Designing an antibody Fv against a bacterial acyl-CoA thioesterase

The target is a bacterial acyl-CoA thioesterase, an enzyme that hydrolyses acyl-CoA thioesters.

Target sequence: MENIVERRIMWGDLDALGIVFYPRYYEWFDGCAHQFFEVIGISHDHLWKAHGIVFGLAETRCRYKRAGRYHQRIKIGTQLEDLRTKTLMLRHTVTRGDNGKTMVIGVEKRVCMDASDIHNLKMATIPEKVYQVLEDALVESTPIEP

Starting design: VH: QVQLQESGPGLVAPSQSLSITCTVSGFPVSRNIWNWVRQPPGKGLEWLGMIDQDSDTGYNSALKSRLSISKDNSKSQVFLKMNSLHTDDTARYYCARFRKSGNDYWGQGTTVTVSS VL: DIVLTQSPASLSASVGETVTITCRASGNVDNYLAWYQQKQGKSPQLLVYYASNLADGVPSRFSGSGSGTQYSLKINSLQPDDFGSYYCQHNTITSSTFGGGTKLEIK

Backbone model:
């Protein structure tokens, strides 16, 4: 399963060199991760209310292959590339809308946390029903290296 | 093509230890959850335990003190060890994949007889 | 620990008949219940997972149903290849238990 979000690169997204300021990609990937969970039926507020959990961010990595420039249309594809009983990894692939060439590859590791006490988050096993939804969404092919 | 193949000692004396190897081909051991199940002759299935992607384990509470499950991701192998064998541990031992709250792939099983 | 009680323990039926096997749990299993067929001398094969989902390649004459503590496997229009043993299972990531089994024999 892959969820695709489209964006247009705008003036406020750029640094002094006229290319996308790299923290923008992290901001966009966080939004794409939330949309991915929403599309597969386990939105962040559903996870909290129904299961008492959150997927906290443990690690992020990006590889920048091609610069993003003003007015470019981009696609950000999000896939679940690894699933474990307590953790998961999402892959974000940014492609240029007009030619499909890869611009950025991002990977994030998330940890299932018991959020019943927000002041004392603890690692937890992913609830059975949530795990089953994630298994259905899991990509079984070899991931593209970031 | 996915295949699971159990390999064990065949005959073991009481009080000794049992070691069984499940060799997996067709997908990575490291990305899956594995179960061990046994079946005594003429009897039903008994779940023994599990190992997850990070090598965390869970065991049948009645047998927990005698069981150890491990794996070697690089060799595509999952291991079962059982200590202090009794004659009633005579059974066919299976490895199986856990997915979606079911065991969708099973090995052919290996028979272990515990006898003096 | 959850205990699963299957009924009946054995059953005789003719080809073409419809049979139902039941599985009662000692507590709520939240539909984390699977069904298996095992032919003599063979490994178990998954028929149903999550109470009612047919596993890949399983004929539609098999169906699972139930909720809470009461579950059933129904086999419509029995075929010669359907005779063997059937097991229910409560199956979660960290723990599992099987029912005692039902032997389905040709009449």
């Amino acid at each position: 399963m892959e969820n695709i979000v489209e964006r247009r690169i705008m003036w406020g997204d750029l640094d002094a060199l006229g290319i996308v300021f790299y923290p923008r990609y992290y901001e966009w990937f966080d939004g794409c991760a939330h949309q991915f969970f929403e599309v597969i039926g386990i939105s962040h507020d559903h996870l909290w209310k129904a299961h008492g959990i959150v997927f906290g961010l443990a690690e992020t990595r990006c590889r920048y292959k091609r610069a993003g420039r003003y007015h470019q249309r981009i696609k950000i594809g999000t896939q679940l590339e690894d699933l474990r009983t307590k953790t998961l990894m999402l892959r974000h692939t940014v492609t240029r809308g007009d030619n499909g060439k890869t611009m950025v590859i991002g990977v994030e590791k998330r940890v299932c946390m018991d959020a019943s006490d927000i002041h004392n988050l603890k690692m937890a096993t992913i609830p059975e029903k949530v795990y089953q939804v994630l298994e259905d969404a899991l990509v079984e092919s070899t991931p593209i290296e970031p | 093509q996915v295949q699971l193949q159990e390999s064990g000692p065949g005959l073991v004396a009481p009080s000794q230890s049992l070691s069984i190897t499940c060799t997996v081909s067709g997908f990575p051991v490291s990305r899956n959850i594995w179960n061990w199940v046994r079946q005594p002759p003429g009897k039903g299935l008994e779940w023994l335990g599990m190992i997850d992607q990070d090598s965390d384990t869970g065991y049948n509470s009645a047998l927990k003190s005698r069981l150890s499950i491990s794996k070697d991701n690089s060799k595509s192998q999952v291991f079962l060890k059982m200590n202090s064998l009794h004659t009633d541990d005579t059974a066919r031992y299976y490895c199986a994949r856990f997915r979606k709250s079911g065991n969708d792939y099973w090995g052919q099983g290996t028979t272990v007889t515990v006898s003096s | 620990d959850i205990v699963l009680t299957q009924s009946p323990a054995s059953l005789s039926a003719s080809v073409g008949e419809t049979v139902t096997i039941t599985c009662r749990a000692s507590g709520n299993v939240d539909n984390y219940l699977a069904w298996y067929q095992q032919k003599q001398g063979k490994s178990p094969q998954l028929l149903v997972y999550y109470a009612s989902n047919l596993a890949d390649g399983v004929p539609s004459r098999f169906s699972g149903s139930g909720s809470g503590t009461q579950y059933s496997l129904k086999i419509n229009s029995l075929q010669p290849d359907d005779f063997g043993s059937y097991y229910c299972q409560h199956n979660t990531i960290t723990s599992s238990t099987f029912g005692g089994g039902t032997k389905l024999e040709i009449k």

The site has two parts: a strand and loop from E81 to K86, and a largely acidic helix from E128 to D136 with the loop that follows it. Binder residues carry H: (heavy chain) or L: (light chain), target residues have no prefix, and numbering is sequential along each chain. All structures and outcomes here are computed predictions, untested by experiment. Each design is made from and compared with the baseline, the best design so far.

1. What happens when H:I33V, H:D54G, H:S101P and L:Y32D change four binding loops (CDRs) at once? Result: Predicted affinity falls sharply. In the baseline, H:I33 rests against T85 and Y131, H:D54 forms a salt bridge with R84, and L:Y32 lies against E128, which H:S101 grazes. The variant cannot be placed reliably, so the cause is uncertain, though an aspartate near E128 could be repelled.

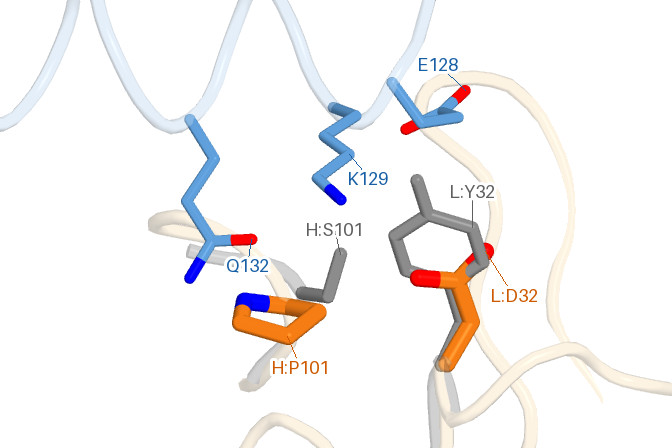
L:Y32D and H:S101P are laid onto the baseline pose, with old side chains gray, new ones orange and target residues E128, K129 and Q132 blue. Each close-up shows one of several predicted models, with close polar atoms joined by dashes; a bond that most other predictions lack is treated as absent in the text.

2. How does the binder fare with H:R31P and H:I33V in CDR-H1, plus L:Y50V and L:T92I? Result: It comes out far behind in the prediction. No dependable pose emerges. Proline cannot reproduce the salt bridge from H:R31 to D82, and valine shortens the side chain facing T85 and Y131, but neither swap is tested alone.

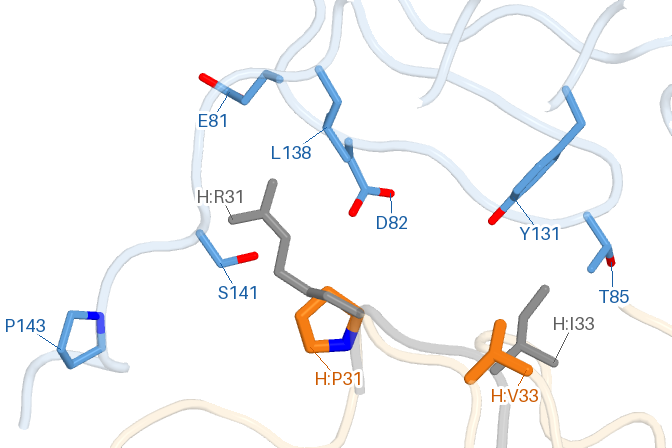
H:R31P and H:I33V are shown with target residues including E81, D82, T85 and Y131.

3. What do H:D54Y in CDR-H2 and H:R99K in CDR-H3 do? Result: The modelled interface deteriorates. The tyrosine touches R84, K86 and T87 and hydrogen-bonds to T87, but gives up the R84 salt bridge. Lysine keeps the arginine's pairing with E140 while losing its hydrogen bond to the E135 backbone. H:Q53 also loses its bonds to Y131 and the L83 backbone, so the new contacts seem insufficient compensation.

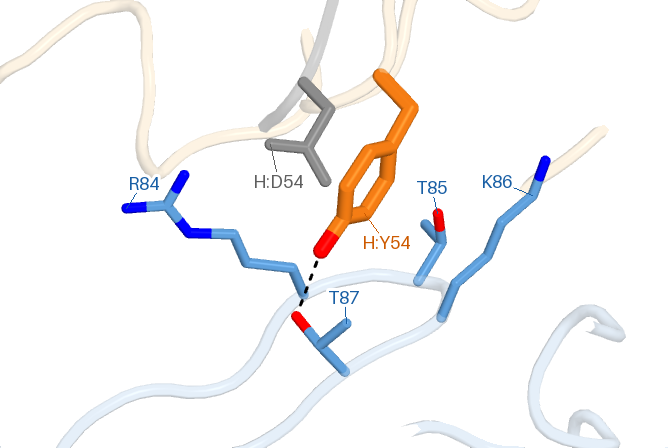
H:D54Y is shown beside target residues R84, T85, K86 and T87.

4. What if H:D54Y is paired with L:Y32L in CDR-L1? Result: Predicted affinity decreases. The tyrosine again trades the R84 salt bridge for a hydrogen bond to T87. Leucine stays against E128 but cannot replace the hydrogen bond from L:Y32 to the K129 backbone. In both H:D54Y designs, H:R31 sits close to the similarly charged R84, suggesting that the aspartate helps balance this positive patch.

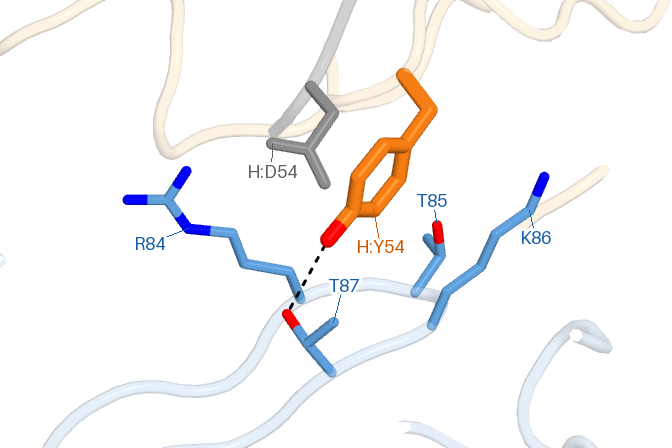
H:D54Y appears with the target stretch from R84 to T87.

5. What follows from H:Q53F in CDR-H2 and L:Y50R in CDR-L2? Result: The design underperforms heavily in silico. In the baseline, H:Q53 hydrogen-bonds to Y131 and the backbones of L83 and T85, whereas L:Y50 only brushes K129 and Q132. A phenylalanine side chain cannot make those bonds, a plausible explanation that the variant's uncertain placement leaves unconfirmed.

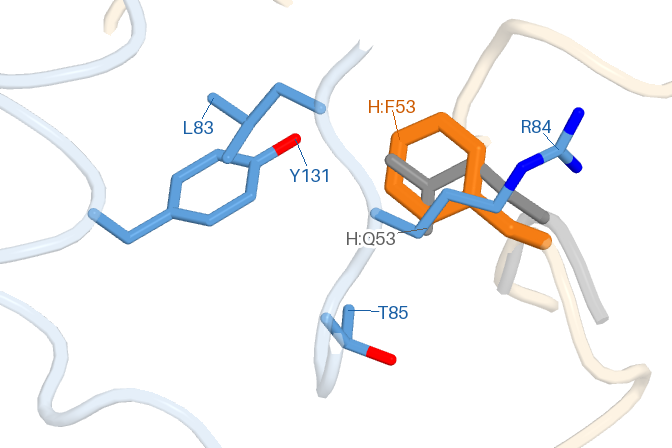
H:Q53F is shown among target residues L83, R84, T85 and Y131.

6. Where do H:I33G, H:D52Y, H:D54E and the framework swap L:Y49H lead? Result: Predicted affinity falls steeply. The model finds no trustworthy arrangement to inspect. Glycine removes the side chain that meets T85 and Y131, and tyrosine may be too bulky where H:D52 hydrogen-bonds to T85. H:D54E keeps its charge, and L:Y49 has no steady contact to lose.

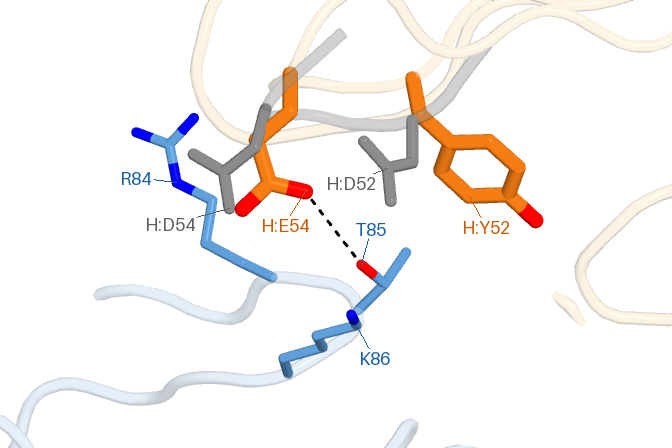
H:D54E and H:D52Y are drawn with target residues R84, T85 and K86.

7. How does H:I33R work alongside L:I93M in CDR-L3? Result: The modelled interface deteriorates greatly. Both baseline isoleucines nestle against T85 and Y131, and L:I93 also meets E128. Longer, more flexible side chains, one of them charged, may fit this shared patch poorly, although there is no reliable pose to show it.

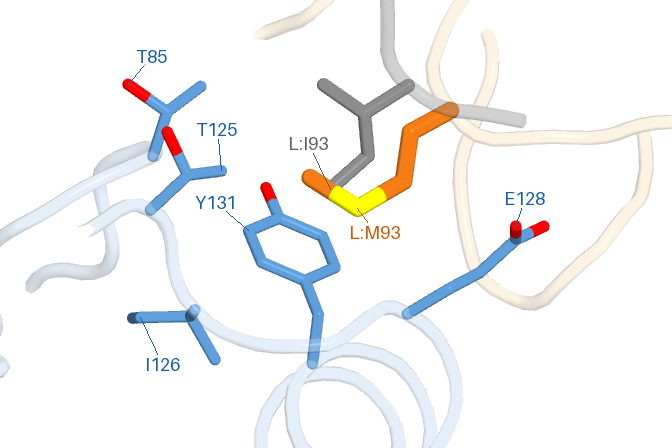
L:I93M is shown with target residues T85, T125, I126, E128 and Y131.

8. What is the effect of H:D56Y in CDR-H2 and H:F98R in CDR-H3? Result: Predicted affinity rises. Where phenylalanine only skims E128, arginine forms a salt bridge with it. The tyrosine gives up a salt bridge to K86 and lies against that residue instead, while H:K100 gains contact with E135 and L:Y50 with Q132. Matching the helix's negative charge probably helps, though the swaps' contributions cannot be separated. Both enter the baseline.

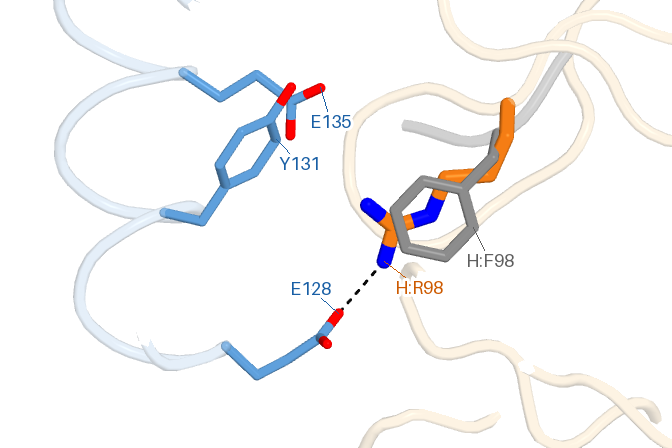
H:F98R is shown with target residues E128, Y131 and E135.

9. What comes of two asparagines, H:D52N and L:Y32N? Result: The design lands far behind the new baseline in the prediction. H:N52 still hydrogen-bonds to T85 but no longer fits closely against it. L:N32 loses the tyrosine's contacts with E128 and K129 and hardly reaches Q132. The binder shifts, and H:I33 leaves T85 and Y131, suggesting that one or both original residues help seat it.

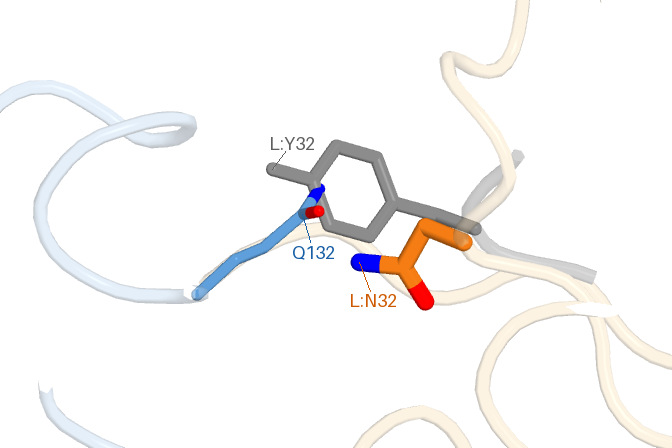
L:Y32N is shown near target residue Q132, with the old binder laid onto the new pose.

10. How do H:I33M, H:D52T, H:Y56K and L:Y50A perform together? Result: Predicted affinity decreases greatly. Methionine keeps Y131 but loses T85, and threonine touches T85 without the aspartate's hydrogen bond. Lysine loses contact with K86, perhaps through charge repulsion, and alanine does not reach Q132. The pose moves, and the salt bridge between H:R98 and E128 disappears.

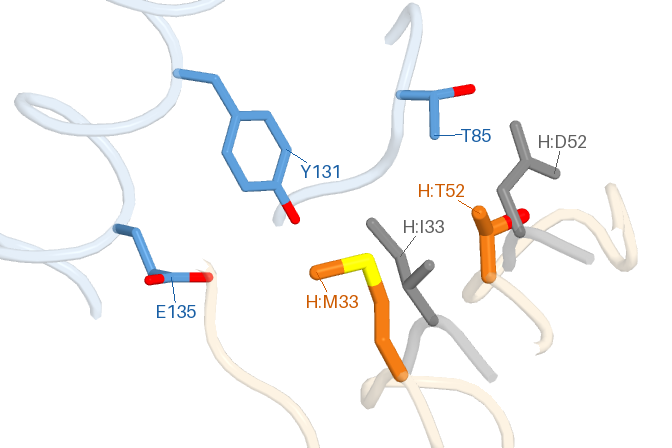
H:I33M and H:D52T appear with target residues T85, Y131 and E135.

11. What about H:Y56E with a swap in each light-chain CDR, L:Y32Q, L:Y50N and L:I93Y? Result: In silico, this combination underperforms by a wide margin. L:Y93 keeps the isoleucine's contacts and adds T125 and a hydrogen bond to the I126 backbone. However, the three replaced tyrosines give way to smaller polar residues with faint or no steady contact. Losing those broad rings may outweigh the local gain.

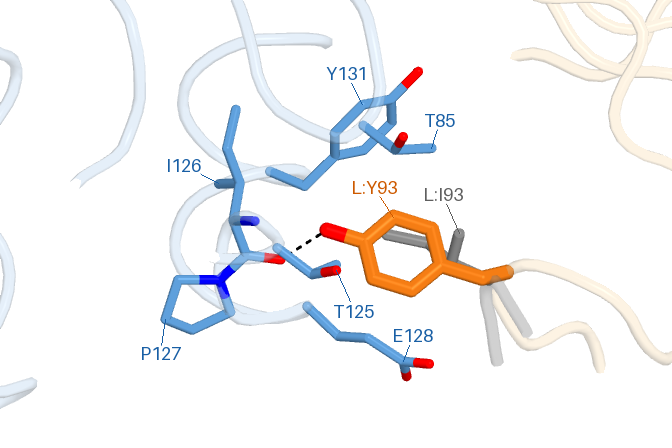
L:I93Y is drawn with target residues including T85, T125, I126, E128 and Y131.

12. What changes with H:K100L in CDR-H3 and L:Y32F in CDR-L1? Result: The modelled interface improves. Leucine gives up the salt bridge to D136 but stays against E135 and D136, and its backbone now hydrogen-bonds to Q132 as well as E135. Phenylalanine loses the hydrogen bond to K129 but lies against both E128 and K129. Elsewhere, L:D30 meets K129, and H:R31 loses its D82 salt bridge. Close fit may matter more here than the lost polar contacts, and both swaps are carried forward.

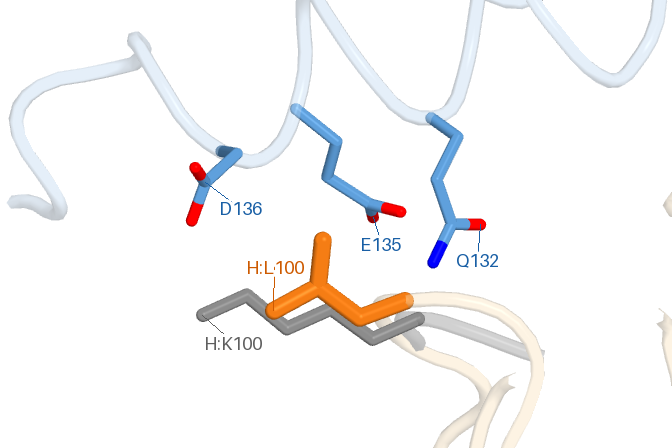
H:K100L is shown beside target residues Q132, E135 and D136.

13. How does the design respond to H:R98K and H:R99Y in CDR-H3? Result: Predicted affinity falls. Lysine preserves the salt bridge with E128, whereas tyrosine touches E135 and S141 but loses the one with E140. That lost charge pair is a likely cause, although the backbone bond from H:L100 to Q132 also goes.

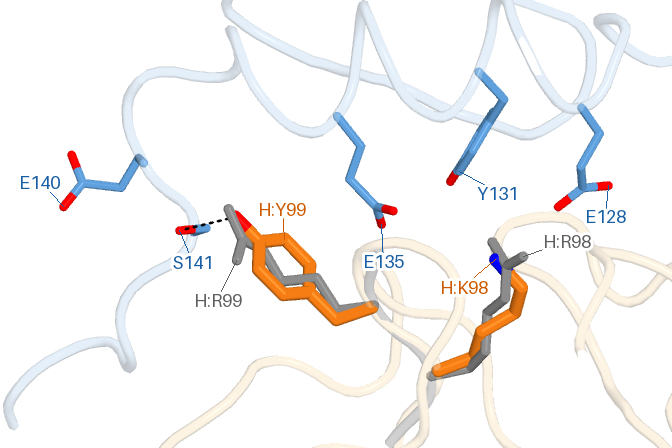
H:R99Y and H:R98K appear with target residues E128, Y131, E135, E140 and S141.

14. What does H:G26L do together with H:R97H, H:R99N and H:L100N in CDR-H3? Result: The modelled interface deteriorates severely. In the baseline, H:R97 and H:R99 both form salt bridges with E140, and neither replacement holds any steady contact. H:N100 engages E135 but loses Q132 and D136. Position H:26 has no steady contact either way, which points toward the CDR-H3 swaps.

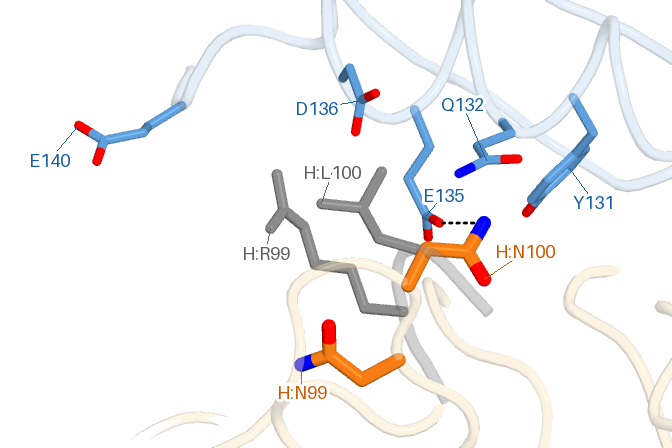
H:L100N and H:R99N are shown with target residues Y131, Q132, E135, D136 and E140.

15. What happens with larger side chains in CDR-H1 and CDR-H2, H:S30W and H:Q53R? Result: The design comes out far behind in the prediction. Tryptophan, like serine, only grazes R84. Arginine keeps the Y131 hydrogen bond and gains a salt bridge with E135, but drops the glutamine's bonds to the L83 and T85 backbones. H:I33, H:D52 and H:Y56 each lose a close contact too, so the added bulk may disturb the surrounding fit.

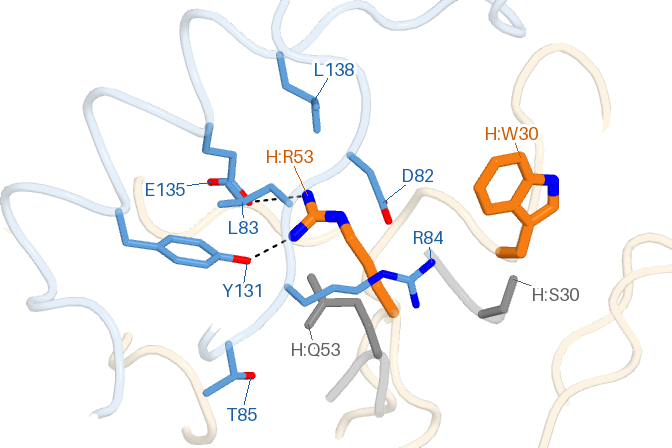
H:Q53R and H:S30W are drawn with target residues including L83, R84, T85, Y131 and E135.

16. How do H:F27L, H:S55G and H:N103L, one in each heavy-chain CDR, fare with L:T92F in CDR-L3? Result: Predicted affinity increases. H:L27 has less contact with E140 than the phenylalanine it replaces, positions H:55 and H:103 still make no steady contact, and L:F92 meets E128 just as threonine does. L:F32 gains Q132 while L:I93 loses T85. These contacts do not clearly explain the gain. All four swaps are kept.

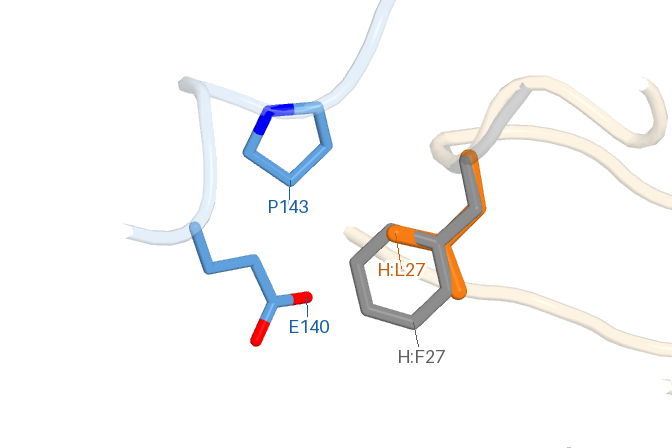
H:F27L is shown with target residues E140 and P143.

Design 16 is the best overall and far outperforms the start in silico, with a confidently modelled interface. It carries H:D56Y and H:F98R from design 8, H:K100L and L:Y32F from design 12, and its own H:F27L, H:S55G, H:N103L and L:T92F.

Final design: VH: QVQLQESGPGLVAPSQSLSITCTVSGLPVSRNIWNWVRQPPGKGLEWLGMIDQDGYTGYNSALKSRLSISKDNSKSQVFLKMNSLHTDDTARYYCARRRLSGLDYWGQGTTVTVSS VL: DIVLTQSPASLSASVGETVTITCRASGNVDNFLAWYQQKQGKSPQLLVYYASNLADGVPSRFSGSGSGTQYSLKINSLQPDDFGSYYCQHNFITSSTFGGGTKLEIK

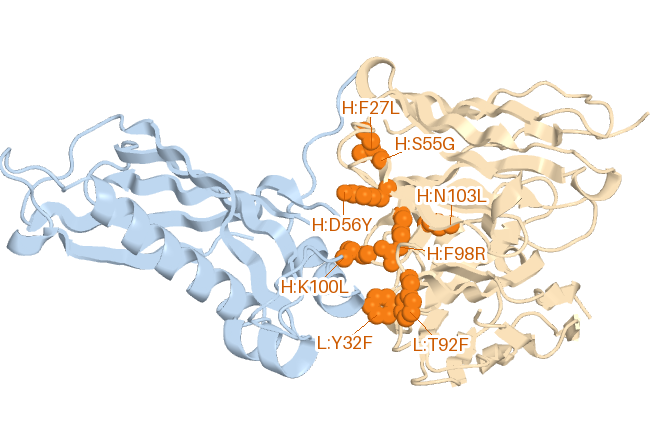
The final complex is shown with the target pale blue, the binder pale orange and the side chains that differ from the start as orange spheres.

Along the acidic helix and the loop after it, the predictions favor positive charge in CDR-H3: H:R98 facing E128, and H:R97 and H:R99 facing E140. Not every acid needs a charged partner, since leucine at H:100 sits well against E135 and D136. Aromatic rings are favored at L:32 and L:50 to cover E128, K129 and Q132, as are isoleucines at H:33 and L:93 against Y131.

At the strand and its loop, the predictions favor compact polar side chains: H:D52 for T85, H:Q53 for the target backbone and Y131, and H:D54 for R84, with a tyrosine at H:56 alongside K86. They argue against adding bulk from H:52 to H:54, replacing the two isoleucines, removing the contacting rings or stripping the charge opposite E140. Because every design combines swaps, each of these preferences is an inference from the overall pattern.